The target was a bacterial phosphomevalonate dehydratase small subunit-like domain-containing protein.

Target sequence: MSAVILTARHALGRVVEGLALVAHDGFSARYDLDRIAGVFSRPTHALAGQSYVDRILVLDTAKGGVATAWMLHEMQSRGVVPRAIVLNTVNPILAQGAAFGGVTLLAGFDVDVTAAVAHGATLRLDPARRTLEVLAAPG

Starting minibinder sequence: NEEEEEEEEEEIREELEKEEKKELKDFGMSEEMLKIMKRKRKTLVKIVANFNHGVVEESLQEEFLQ

Computed backbone of the complex, before any changes:
């Protein structure tokens, strides 16, 4: 398999590997998720019905802020937290939420990351190198 | 340089405080979380600044968990 490695401009967290959920759509912990069941719950979200637990979310952008920090922290304490979030663009304040939630965060790419990564791929994220590597194609 | 870093950190601090006031007023942010955020404010500001410049250093993330 040809190696696919993308470099993010911004990174936080630890090295993780996991299954990618990919959509050209947003991330709002408050509005898009059922944070008890651990699924995307907004009916109009492209990932509606899918579990985000322990997944690497590859999405367009996120609404960052203090509320996201609360929700990621609560999700981690309940065991229903994503493993990582990967975004085309982000408000840097989301970094505090990722830190509270123990969620690896990569953001800012020269390409549309939601087009470059296949839904269901297996990824490795290395924040120290700011890299996203596709380890395996879906299925 | 240090002067530009201090100015950026102050801007980040102001934005975090503004967001916290808005969340408390509009949505009833948990008082427990507010206390934690105030206690960790200095480290959170540095995490946001580090992230904005690239990679958040591992030592800073470890300090945050203390």
């Amino acid at each position: 398999m040809s190696a696919v490695i993308l470099t993010a401009r911004h990174a936080l967290g630890r090295v993780v590997e996991g299954l990618a959920l990919v959509a050209h759509d947003g991330f709002s912990a408050r509005y898009d998720l059922d944070r008890i069941a651990g699924v995307f719950s907004r009916p109009t979200h492209a990932l509606a019905g899918q579990s985000y637990v322990d997944r690497i979310l590859v999405l367009d952008t996120a609404k960052g802020g203090v509320a996201t920090a609360w929700m990621l922290h609560e999700m981690q304490s309940r065991g229903v937290v994503p493993r990582a979030i990967v975004l085309n663009t982000v408000n840097p304040i989301l970094a505090q939420g990722a830190a509270f939630g123990g969620v690896t965060l990569l953001a800012g790419f020269d390409v549309d990351v939601t087009a470059a990564v296949a839904h269901g791929a297996t990824l490795r994220l290395d924040p120290a190198r700011r890299t996203l590597e596709v380890l395996a194609a879906p299925g | 340089n240090e002067e530009e870093e201090e100015e950026e950190e102050e801007e980040i601090r102001e934005e975090l405080e503004k967001e916290e006031k808005k969340e408390l007023k509009d949505f009833g942010m948990s008082e427990e979380m507010l206390k934690i955020m105030k206690r960790k404010r200095k480290t959170l500001v540095k995490i946001v600044a580090n992230f904005n410049h690239g990679v958040v250093e591992e030592s800073l993330q470890e300090e945050f968990l203390q």

Every structure and every change in binding described here was predicted by a computer model, and none was measured.

The first variant changed the binder's Phe51 to Met. From the second helix, Phe51 had nestled among the target's His10, Ala11, Leu12, Val90, Pro92, Ala95 and Leu105. The variant was predicted to bind much more weakly, and the model could not place it reliably. A flexible methionine probably could not fill this largely nonpolar pocket as the ring had.

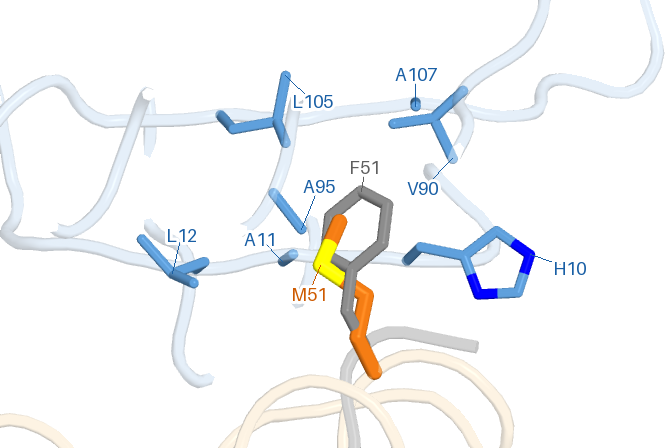
Phe51 to Met, with the old side chain gray, the new one orange, and target residues including His10, Leu12 and Val90 blue. The close-ups each come from a single predicted structure, whose polar contacts are dashed; the text goes by what most predictions agree on, which may be fewer bonds.

Next came Met33 to Arg, Val48 to Asn and Gly54 to Asn. In the second helix, Met33 had touched the target's Trp70, His73 and Phe100, and Val48 its Pro92 and Ile93. Gly54, in the following loop, had shared a backbone hydrogen bond with target Ala11. The calculation strongly disfavored the trio and found no dependable binding arrangement. Polar groups on greasy surfaces were a plausible cause, though no single mutation could be blamed.

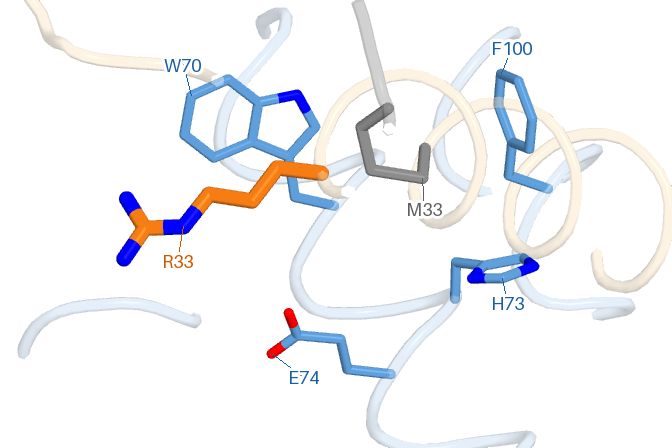
Met33 to Arg, overlaid on the earlier design's pose, beside target Trp70, His73 and Phe100.

Val48 to Met then altered only the residue facing the target's Pro92 and Ile93. Predicted binding weakened. The methionine merely grazed target Pro92 and Gln96, and the binder's Leu16, Glu20 and Met29 lost their contacts, suggesting that a long side chain fitted poorly here.

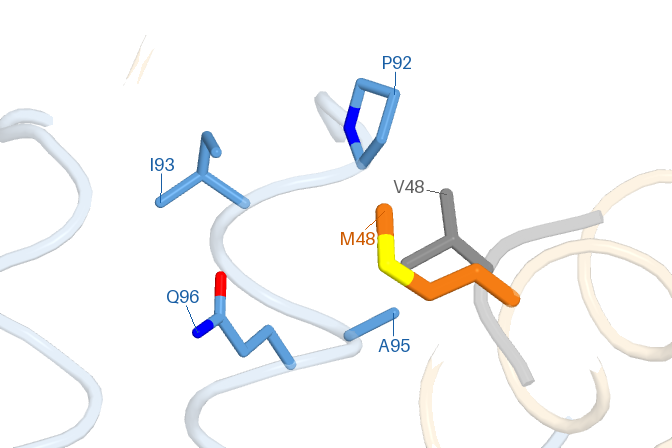
Val48 to Met near target Pro92, Ile93 and Gln96.

Another variant paired Glu19 to Gln, at a first-helix position resting on target Val66, with Phe51 to Ser in the pocket. It was heavily disfavored by the calculation, and its placement was uncertain. A small, polar serine likely left the pocket unfilled, although the two effects were not separated.

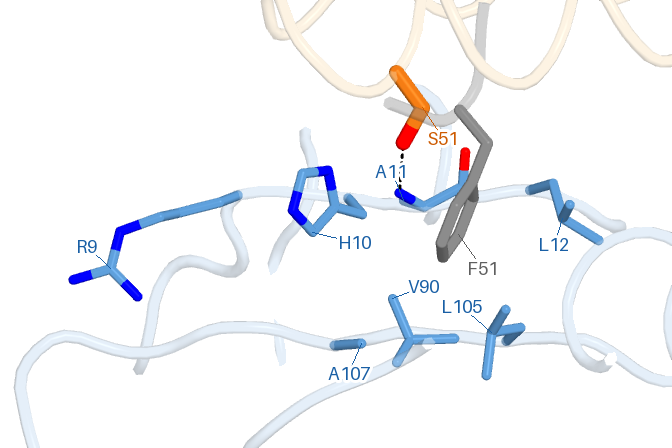
Phe51 to Ser among target His10, Leu12, Val90 and Leu105.

Leu16 to Met came with Gly28 to Ser. Leu16, in the first helix, had leaned on target Ile93, while the loop residue Gly28 had just brushed target Trp70. Predicted binding was essentially unchanged, so the starting design stayed. Met16 reached the target's Ile93 and Gln96, and Ser28 skimmed its Arg30 and Trp70, additions that apparently mattered little.

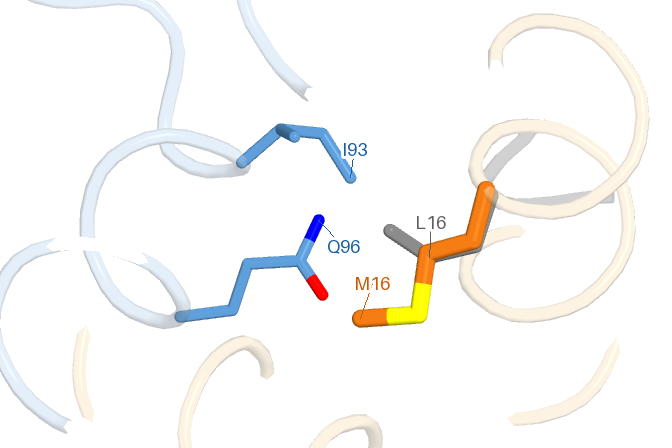
Leu16 to Met beside target Ile93 and Gln96.

The next pair was Asn52 to Gln and Gln61 to Ile. Asn52, late in the second helix, had touched target Pro92 and hydrogen-bonded through its backbone to target His10. Gln61, in the third helix, had hydrogen-bonded to the backbone of target Gly13. The calculation showed no real preference, and neither mutation was kept. Gln52 preserved the old contacts, while Ile61 lay against target Leu12, exchanging a polar contact for a nonpolar one.

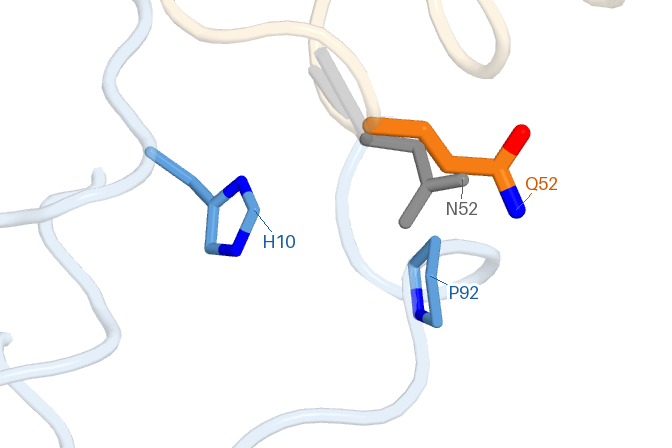
Asn52 to Gln with target His10 and Pro92.

Gly54 to Met added a side chain where the binder's loop paired with the backbone of target Ala11. This variant was predicted to bind more weakly and had no well-defined position on the target. The loop may have needed glycine's small size or unusual backbone freedom.

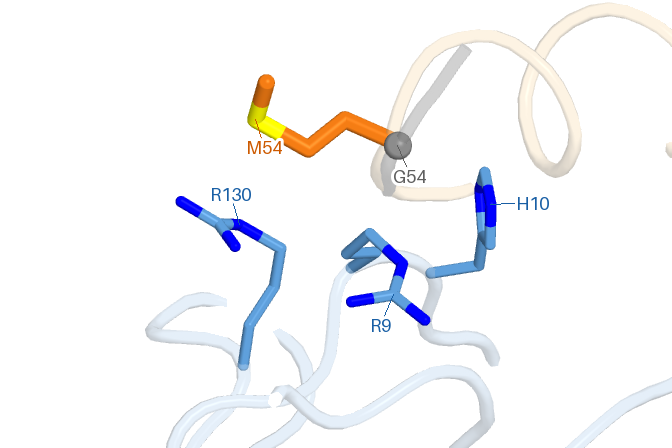
Gly54 to Met near target Arg9, His10 and Arg130.

One residue along, Val55 to Ala trimmed a side chain lying against target Arg130. Predicted binding held about level, and the mutation was not retained. Alanine still reached Arg130, though binder Ile47 lost contact with target Ala95. Valine's extra bulk seemed dispensable.

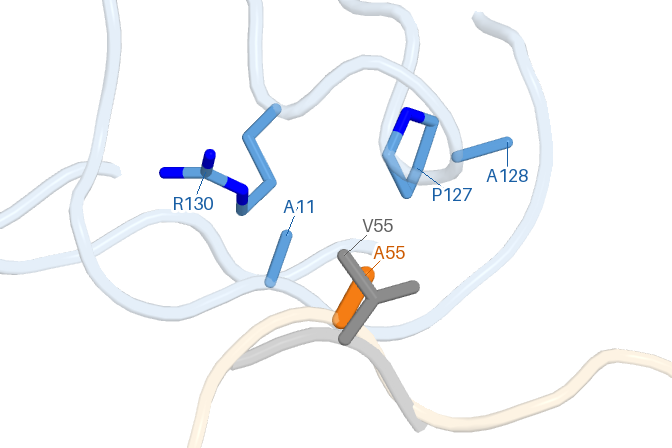
Val55 to Ala beside target Ala11, Ala128 and Arg130.

In the third helix, Phe64 to Gln replaced a ring that had rested on the target's Ala99 and Phe100. Modelled binding fell sharply, leaving no trustworthy complex to inspect. A polar amide was presumably a poor partner for that hydrophobic patch.

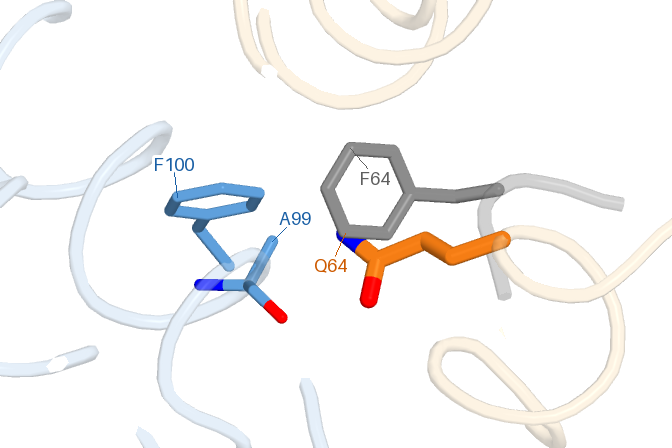
Phe64 to Gln with target Ala99 and Phe100.

Leu65 to His changed the neighboring residue, which had made no consistent contact with the target. The variant was predicted to bind more tightly and became the best design so far. His65 itself only brushed target Ala99. Elsewhere, binder Glu23 gained a hydrogen bond to target Trp70, the backbone of binder Phe27 gained one to target Arg30, and binder Lys40 met target Phe100, while binder Met29 left target Val66. The benefit may therefore have been indirect.

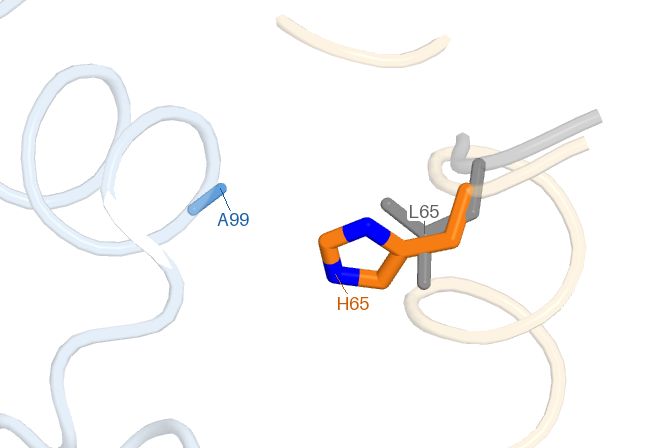
Leu65 to His beside target Ala99.

With His65 in place, Asn52 to Gln was tried alone, at the position contacting target His10 and Pro92. The calculation disfavored it. The local contacts survived, but those just gained by the binder's Glu23, Phe27 and Lys40 disappeared, despite new ones from its Val56 and His65. The earlier neutral result might have reflected compensation by Ile61 or the different background; the contacts at position 52 did not explain the difference.

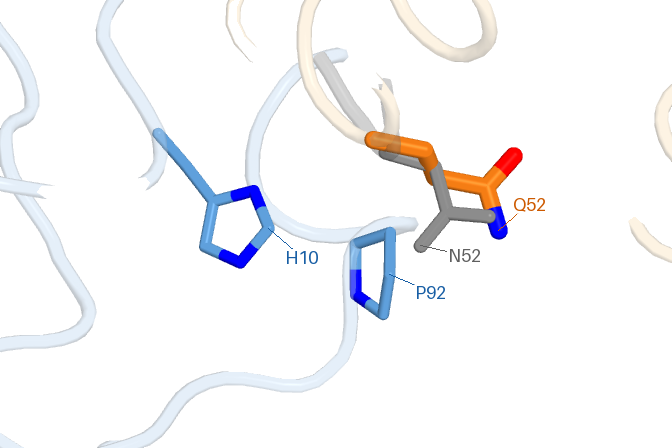
Asn52 to Gln in the His65 design, with target His10 and Pro92.

Glu19 to Met removed a charge from the first helix, where the glutamate had touched target Val66. Weaker binding was predicted. Methionine settled on target Ile93 instead, and binder Val48 lost its own contact there. The hydrogen bonds to target Trp70 and Arg30 from binder Glu23 and Phe27 also went, although binder His65 gained one. Added hydrophobicity seemed to rearrange the interface without improving its fit.

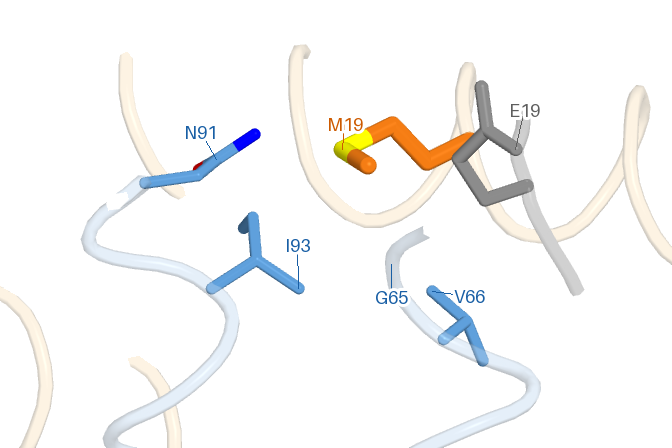
Glu19 to Met near target Gly65, Val66 and Ile93.

The following variant combined Ser30 to Pro, Met33 to Phe and Ile36 to Leu. Ser30, in the loop before the second helix, had lacked a steady partner. Met33 had contacted the target's Trp70, His73 and Phe100, and Ile36 its Phe100. The calculation strongly favored this combination, making it the best design so far.

Pro30 now lay on target Trp70, Phe33 added target Ala69 to methionine's contacts, and Leu36 reached target His73 as well as Phe100. Binder Met29 regained target Val66 as binder Glu19 and Glu20 eased off it, and Phe27 lost its backbone hydrogen bond. Fuller coverage of the aromatic patch probably helped, and proline may have stiffened the loop, but the credit belonged to the set.

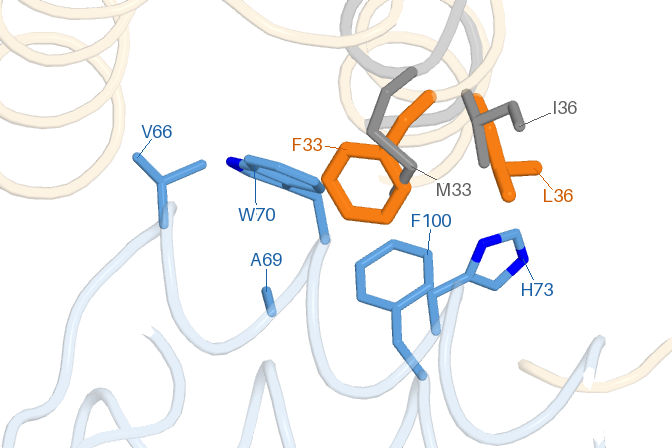
Met33 to Phe and Ile36 to Leu, with target Ala69, Trp70, His73 and Phe100.

Onto that design went Glu19 to Ile, Met29 to Tyr and Phe51 to Asn. Glu19 had been only skimming the target's Gly65, Val66 and Ile93, the loop residue Met29 had touched its Val66 and Trp70, and Phe51 had filled the pocket. Far weaker binding was predicted, with no reliable docking. Losing the ring at position 51 was the likeliest cause, though the other mutations could have contributed.

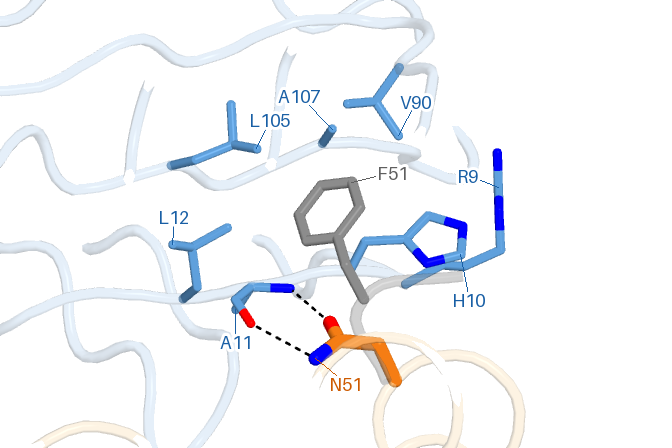
Phe51 to Asn among target His10, Leu12, Val90 and Leu105.

Phe51 to Ser was then tested by itself, in the pocket lined by target Leu12, Val90 and Leu105. It was strongly disfavored by the calculation, which could not settle on a complex. Even the remodelled contacts around target Trp70 apparently could not make up for a vacant pocket.

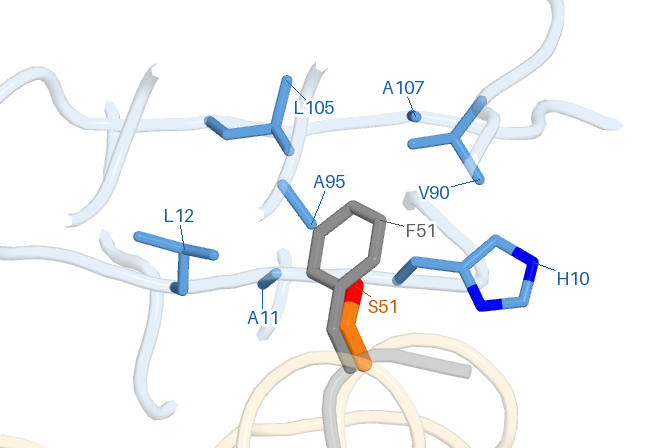
Phe51 to Ser with target Leu12, Val90, Ala95 and Leu105.

Glu23 to Ile replaced a first-helix residue that had formed a salt bridge with the target's Arg30, hydrogen-bonded to its Trp70 and touched its Val66 and Ala67. The variant was predicted to bind more weakly. Isoleucine kept the nonpolar contacts but could make neither polar one, and extra packing elsewhere, on target Val66 and Phe100, seemingly did not replace the carboxylate's contribution.

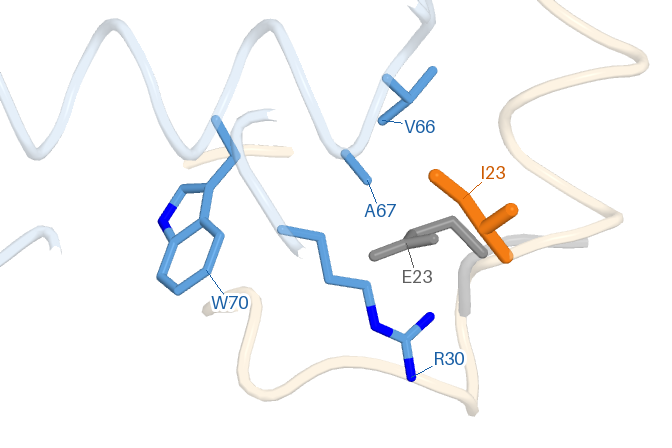
Glu23 to Ile beside target Arg30, Val66, Ala67 and Trp70.

Met37 to Leu came with Gln61 to Leu. Met37, in the second helix, had rested on target Val66, and Gln61 had hydrogen-bonded to the backbone of target Gly13. Tighter binding was predicted, and this became the best design so far. Leu37 spanned the target's Val66 and Phe100, while Leu61 traded the hydrogen bond for contact with its Leu12. Both plausibly suited their nonpolar surroundings, but neither was tested alone.

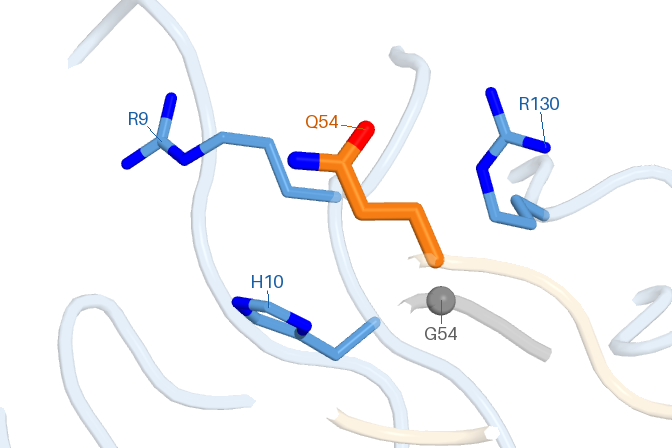
Gly54 to Gln near target Arg9, His10 and Arg130.

That paragraph ran one step ahead, because just before the leucine pair, the design carrying Pro30, Phe33, Leu36 and His65 had received Gly54 to Gln and Phe64 to Trp. Gly54 had paired with the backbone of target Ala11, and Phe64 had covered target Ala99 and Phe100. Predicted binding was far weaker, with no credible placement, perhaps because one or both larger side chains crowded the interface. Neither mutation was carried into the leucine variant.

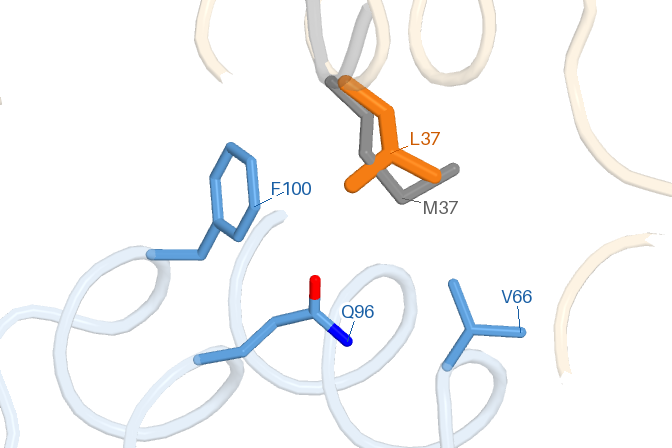
Met37 to Leu with target Val66, Gln96 and Phe100.

With Leu37 and Leu61 retained, Val48 to Ile was combined with Asn52 to Ala. Val48 had touched the target's Pro92 and Ile93, and Asn52 its His10 and Pro92. The calculation disfavored the pair. Ile48 additionally reached target Gln96 and Ala52 kept the old contacts, but binder Met29 and Leu37 lost target Val66, and binder Glu19 lost target Ile93. Extra bulk at position 48 may have shifted the helix, though the alanine could also have been responsible.

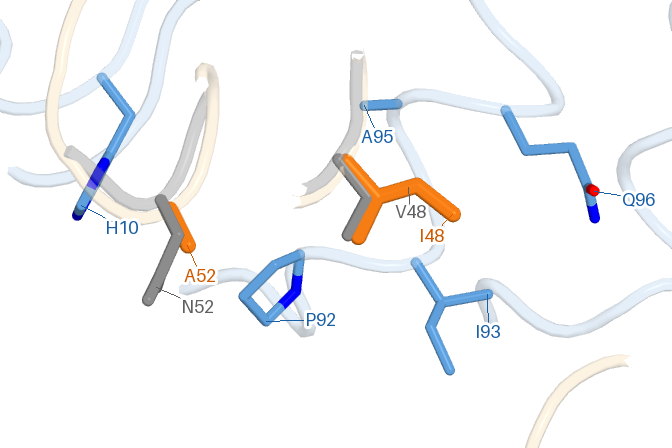
Val48 to Ile and Asn52 to Ala near target His10, Pro92, Ile93 and Gln96.

The best design overall carried Ser30 to Pro, Met33 to Phe, Ile36 to Leu, Met37 to Leu, Gln61 to Leu and Leu65 to His. It was predicted to bind much more tightly than the starting design, with a confidently modelled interface.

Final sequence: NEEEEEEEEEEIREELEKEEKKELKDFGMPEEFLKLLKRKRKTLVKIVANFNHGVVEESLLEEFHQ

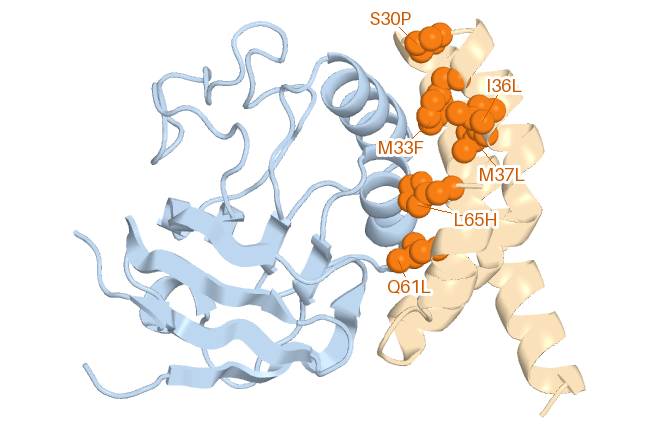
The final complex, with the target pale blue, the binder pale orange and the side chains that differ from the start as orange spheres.

For this target, the predictions favored a binder with phenylalanine at position 51, filling the pocket around target Leu12, Val90 and Leu105, and another at position 64 against target Ala99 and Phe100. They favored glycine at 54, in the loop pairing with the backbone of target Ala11, a compact valine at 48, and glutamate at 23 to engage target Arg30 and Trp70. Predicted gains came from His65 and from two nonpolar sets: Pro30, Phe33 and Leu36 over the target's aromatic patch, and Leu37 with Leu61.

The changes to avoid, by the same predictions, were removing the ring at binder position 51 or 64, adding a side chain at 54, lengthening the one at 48, and replacing Glu19 or Glu23 with a hydrophobic residue. Asn52 was best left alone, while positions 16, 28 and 55 tolerated the modest changes tried.